Q: The target is the alpha subunit of sulfopyruvate decarboxylase: MTDVDTATTRSAAIVDRLRAGGVGLAAYLPDSWLSPLIGEVVADPSILDVRVTREDDAVAIAGGSALMGLRSAVLCQNAGVLLSANVLAAFAHHHELPLVVVAAARGGAEDGFYYQMYKGQVTAGVAAAAGLTVHHVDGPADDWLFEKASEQAWLLRRPVVLLCSRRALLGEPV

The starting antibody Fv is: VH: EVQLVESGGGLVQPGGSLRLSCAASEFTVDDFRMSWVRQAPGKGLEWVSVIFIAGDTNYADSVKGRFTISRDSSKNTLYLQMNSLRAEDTAVYYCARLLGSGIFVYWGQGTLVTVSS VL: DIQMTQPPSPLFASVGDRVTITCRASQSIRNRLAWYQQKPGKAPKLLIYKADTLNSGVPSRFSGSGSETEFTLTISSLQPDDFATYYCQQGNSMQLTFGQGTKVEIK

A: All structures and binding effects discussed here come from computation rather than measurement.

Q: Numbering each chain sequentially, with H: for heavy, L: for light and no prefix for the target, what does L:Gly91 to Gln do?

A: The swap is predicted to be helpful, and this candidate becomes the current lead. Glycine at this CDR-L3 position has no stable contact with the target, while glutamine grazes Ala43 and Pro45. The pose also shifts. L:Arg30 trades packing against Val42 for a salt bridge with Asp49, L:Arg32 moves its hydrogen bond from the backbone of Gly39 to that of Val42, and H:Leu99 leaves Asp5. The gain may owe more to this rearrangement than to glutamine's own light contacts.

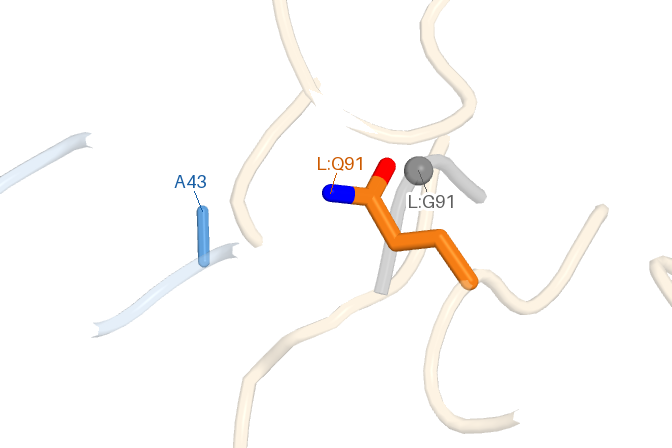
L:Gly91 to Gln beside Ala43, with the old residue in gray, the new in orange and the target in blue. Throughout, dashed lines are the polar contacts of just the one model drawn; the text counts only contacts that most of the models share.

Q: What about L:Met94 to Pro, in the same loop?

A: It ranks lower, so methionine stays. Methionine only brushes Pro45 and Ser46, whereas proline sits against Pro45. That closer contact does not explain the loss, though proline's restricted backbone may suit the loop poorly in this design.

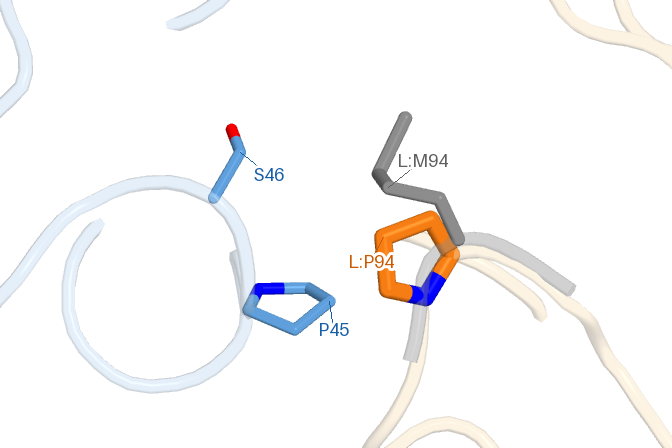
L:Met94 to Pro, with target residues Pro45 and Ser46.

Q: How does H:Ala54 to Phe fare in CDR-H2?

A: This candidate is a far poorer predicted binder and is dropped. Alanine rests against Arg17 on a target helix. With phenylalanine, the complex cannot be placed reliably, so its new contacts are unknown. A plausible reading is that a ring does not fit where a methyl group does.

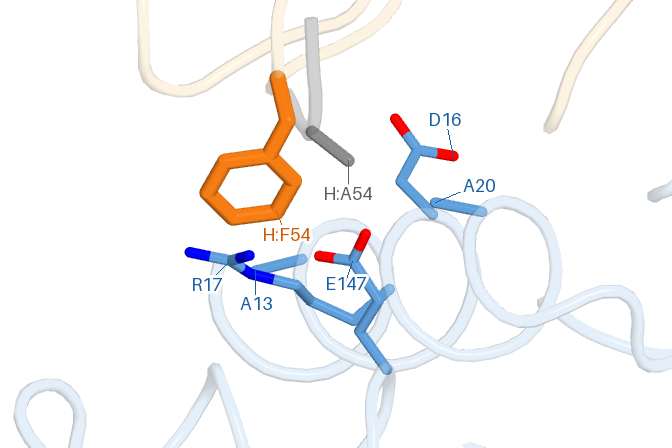
H:Ala54 to Phe, with Ala13, Asp16, Arg17, Ala20 and Glu147 of the target.

Q: And H:Arg97 to Lys, at the base of CDR-H3?

A: The swap is predicted to be harmful, leaving the current lead in place. Both side chains are positive, and both just reach Met1, so the contacts offer no explanation. Arginine's broader guanidinium group might support the loop in a way lysine cannot.

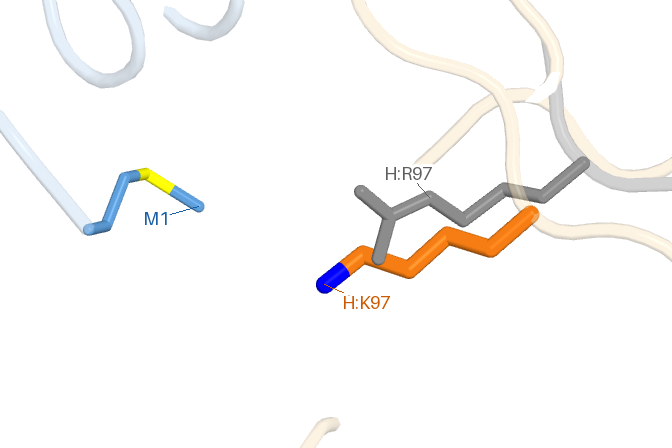
H:Arg97 to Lys near the target's Met1.

Q: What happens with H:Asp56 to Ser?

A: The candidate ranks lower and is set aside. This CDR-H2 aspartate forms a salt bridge with Arg19, while neutral serine finds no lasting partner. L:Arg32 gains packing and a backbone hydrogen bond at Ala43, but these apparently do not make up for the missing charge pair.

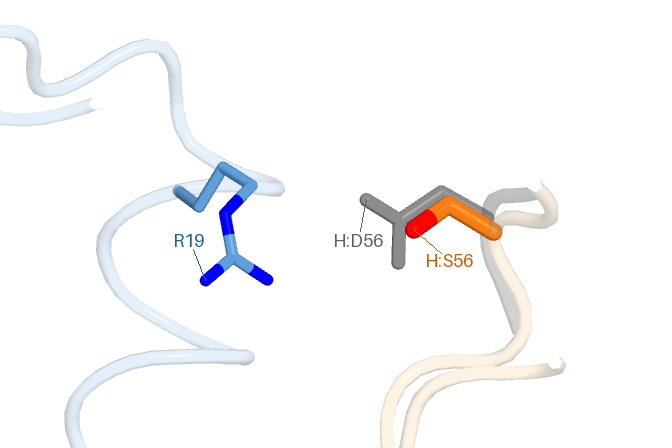
H:Asp56 to Ser, shown with the target's Arg19.

Q: Over in CDR-L1, what does L:Arg32 to His give?

A: It gives a poorer predicted binder, so arginine is kept. Arginine donates a hydrogen bond to the backbone of Val42. Histidine instead lies against Ala43, and L:Arg30 takes up a bond to the Val42 backbone. The long, charged arginine probably suits the carbonyls at this helix end better than a short, mostly neutral ring.

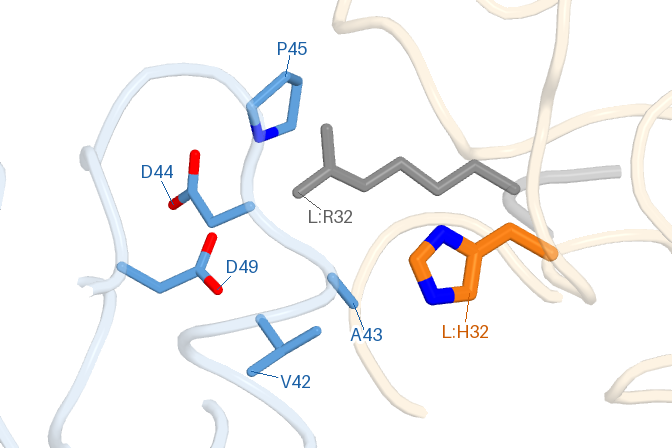
L:Arg32 to His, with the target's Val42, Ala43, Asp44, Pro45 and Asp49.

Q: How about H:Ala54 to Gly?

A: It ranks far lower, and alanine remains. The packing against Arg17 disappears, leaving only a faint contact with Asp16. Also lost are the salt bridges from H:Asp56 to Arg19 and from L:Arg30 to Asp49, along with the hydrogen bond from L:Arg32 to Val42. Since phenylalanine also fares badly, the position seems to need a small side chain, with alanine's methyl perhaps helping to seat the whole interface.

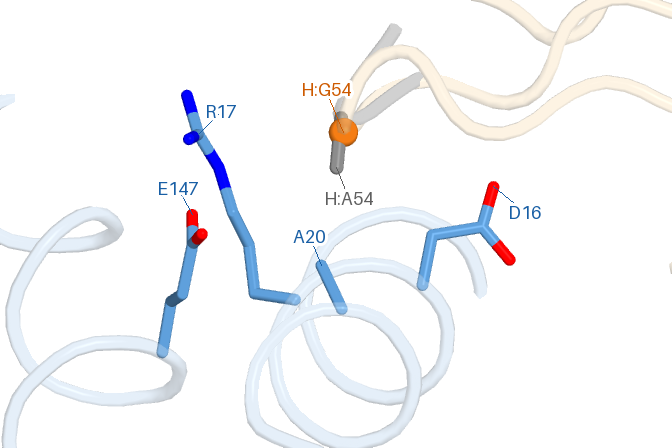
H:Ala54 to Gly, with target residues Asp16, Arg17, Ala20 and Glu147.

Q: What is the prediction for H:Arg97 to Ser?

A: This swap is predicted to be harmful and is not kept. Serine gives up arginine's marginal contact with Met1, and H:Phe32 comes away from Thr9. Neither lysine's charge nor serine's small polar group replaces arginine, which suggests that its particular shape and hydrogen bonding help organize the nearby loops.

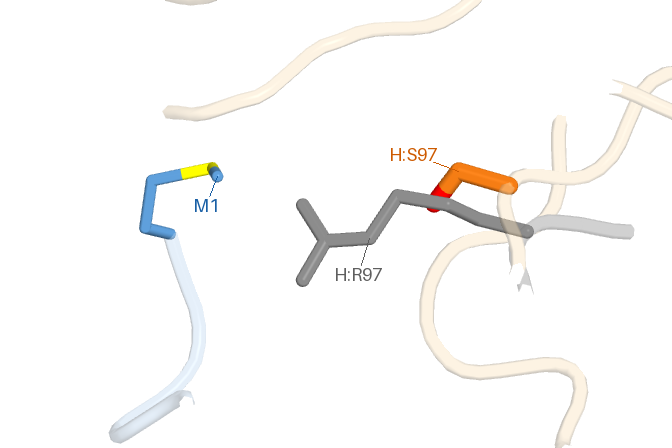
H:Arg97 to Ser, drawn with Met1 of the target.

Q: Further along CDR-H3, what does H:Ser101 to Tyr do?

A: It makes a better predicted binder, which becomes the current lead. Serine skims Glu40, Ala43, Asp44 and Pro45, while tyrosine settles against Asp44 and Pro45. Aromatic rings often pair well with proline rings, a likely source of the gain. Elsewhere, H:Ala54 gains packing with Asp16 and L:Met94 with Ser46, while H:Phe32 loses Thr9 and H:Leu99 loses Thr8.

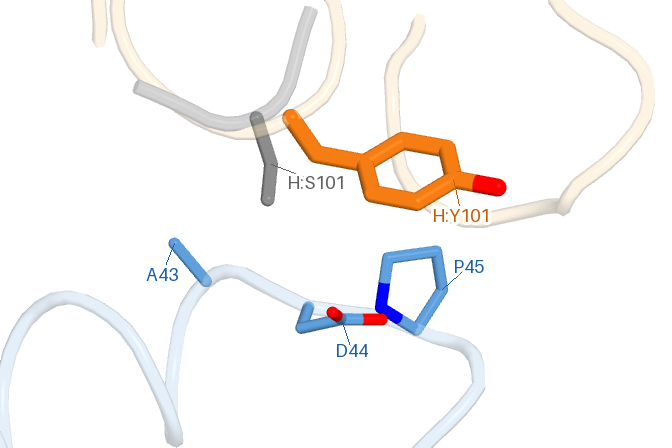
H:Ser101 to Tyr beside the target's Ala43, Asp44 and Pro45.

Q: How does L:Asn92 to Thr compare with that design?

A: It ranks lower, so asparagine stays in CDR-L3. Either residue makes only glancing contact with Pro45. Farther off, H:Phe32 and H:Leu99 recover their packing and L:Arg32 meets Ala43, but L:Arg30 loses its salt bridge with Asp49 and L:Met94 its packing with Ser46. Threonine's branched side chain may nudge the loop into a less favorable arrangement.

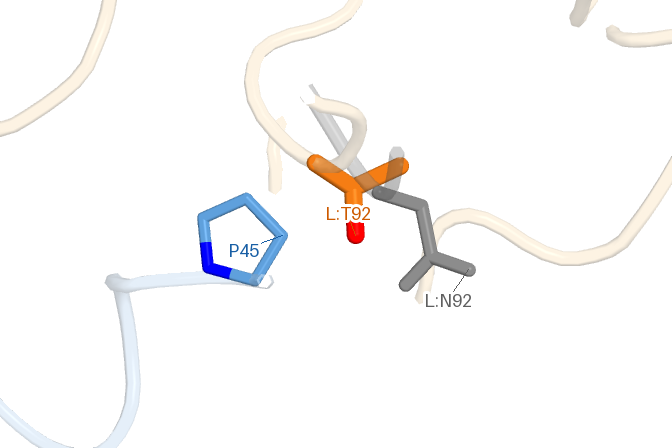
L:Asn92 to Thr near Pro45 of the target.

Q: What does L:Met94 to Pro do now that H:Tyr101 is present?

A: Here it is predicted to be harmless, with no gain, and the current lead is unchanged. Methionine now lies against Ser46, while proline only grazes Pro45. These contacts do not explain why the earlier penalty disappears, but the comparison shows that a swap's effect can depend on the rest of the design.

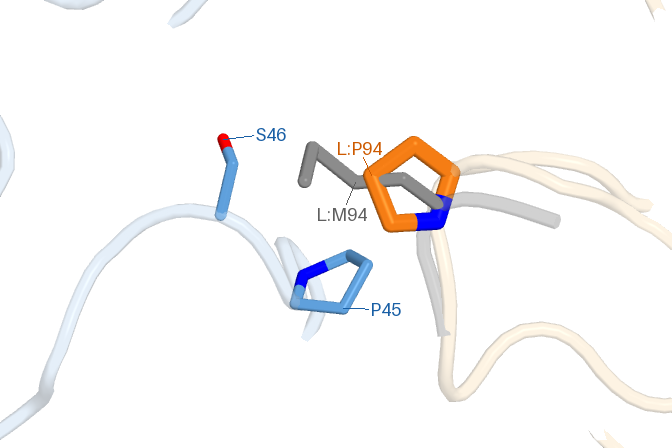
L:Met94 to Pro, shown with the target's Pro45 and Ser46.

Q: And H:Gly100 to Tyr?

A: This candidate ranks higher and takes over as the current lead. Glycine hardly reaches Glu40, whereas tyrosine lies against both Glu40 and Ala43, although H:Ala54 loses its packing with Asp16. The ring probably lets CDR-H3 cover helix surface that glycine, with no side chain, leaves open.

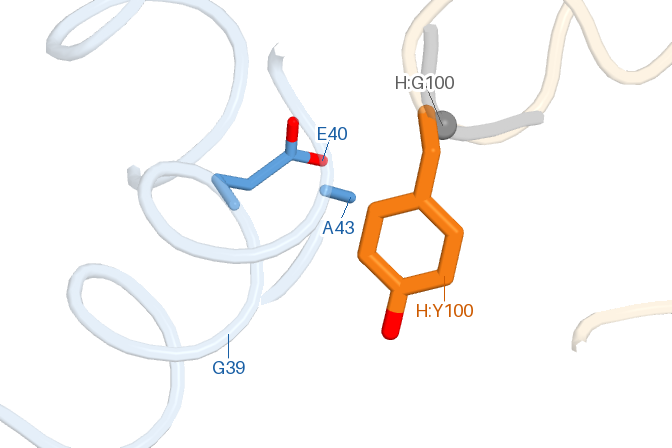
H:Gly100 to Tyr, with target residues Gly39, Glu40 and Ala43.

Q: What comes of L:Met94 to Leu?

A: It ranks about level with the current lead, which keeps methionine. Methionine nestles against Pro45 and Ser46, and the branched leucine touches them only lightly. Close packing from this position therefore seems to contribute little.

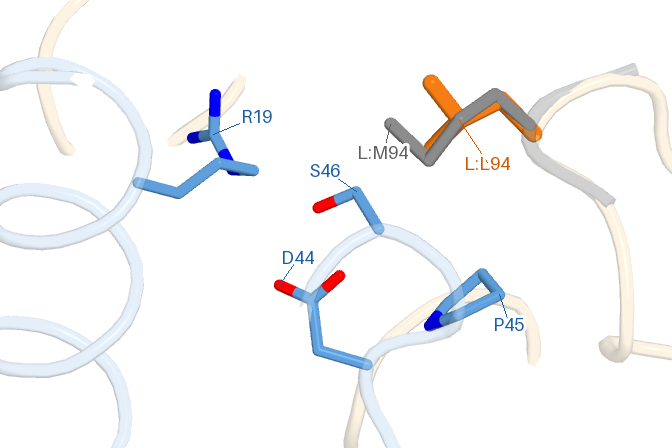
L:Met94 to Leu, with Arg19, Asp44, Pro45 and Ser46 of the target.

Q: What about H:Phe27 to Ile, in CDR-H1?

A: The swap is predicted to be harmless but brings no advantage, so it is not carried forward. Neither residue engages the target consistently. A salt bridge between H:Arg97 and Asp3 is lost without evident cost, suggesting that this pairing near the target's N-terminus is dispensable.

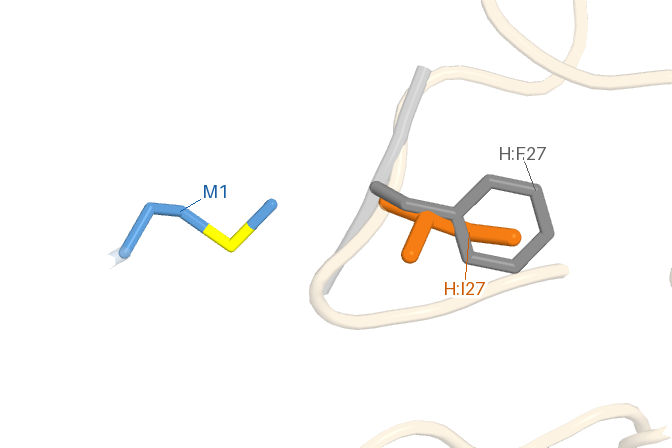
H:Phe27 to Ile, shown with the target's Met1.

Q: Which design is best overall?

A: It is the one combining L:Gly91 to Gln, H:Ser101 to Tyr and H:Gly100 to Tyr. It ranks far higher than the start, and its interface is predicted with confidence.

Its sequence is: VH: EVQLVESGGGLVQPGGSLRLSCAASEFTVDDFRMSWVRQAPGKGLEWVSVIFIAGDTNYADSVKGRFTISRDSSKNTLYLQMNSLRAEDTAVYYCARLLYYGIFVYWGQGTLVTVSS VL: DIQMTQPPSPLFASVGDRVTITCRASQSIRNRLAWYQQKPGKAPKLLIYKADTLNSGVPSRFSGSGSETEFTLTISSLQPDDFATYYCQQQNSMQLTFGQGTKVEIK

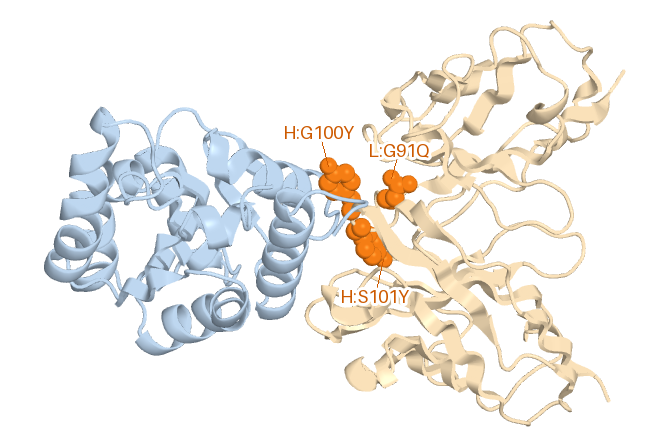
The whole final complex, with the target in pale blue, the binder in pale orange and side chains that differ from the start as orange spheres.

Q: What does this target want from a binder?

A: The predictions favor holding two neighboring patches. On the helix spanning Ala12 to Arg19, they favor alanine at H:54 against Arg17 and a negative charge at H:56 opposite Arg19. H:Phe52 and H:Ile53 add packing there, and H:Arg33 links the patches through salt bridges with Asp16 and Glu40, though no swap tests these residues.

From Glu40 to Asp49, the predictions favor broad aromatic side chains in CDR-H3, with H:Tyr100 over Glu40 and Ala43 and H:Tyr101 against Pro45. They also favor glutamine over glycine at L:91, and arginine at L:32 to reach the Val42 backbone. The salt bridge from L:Arg30 to Asp49 accompanies the better designs, although its contribution is never isolated.

The predictions argue against either a bulky ring or glycine at H:54, removing the charge at H:56, histidine at L:32, threonine at L:92, and lysine or serine in place of H:Arg97. Isoleucine at H:27 and leucine at L:94 are tolerated without predicted benefit, while proline at L:94 is at best neutral.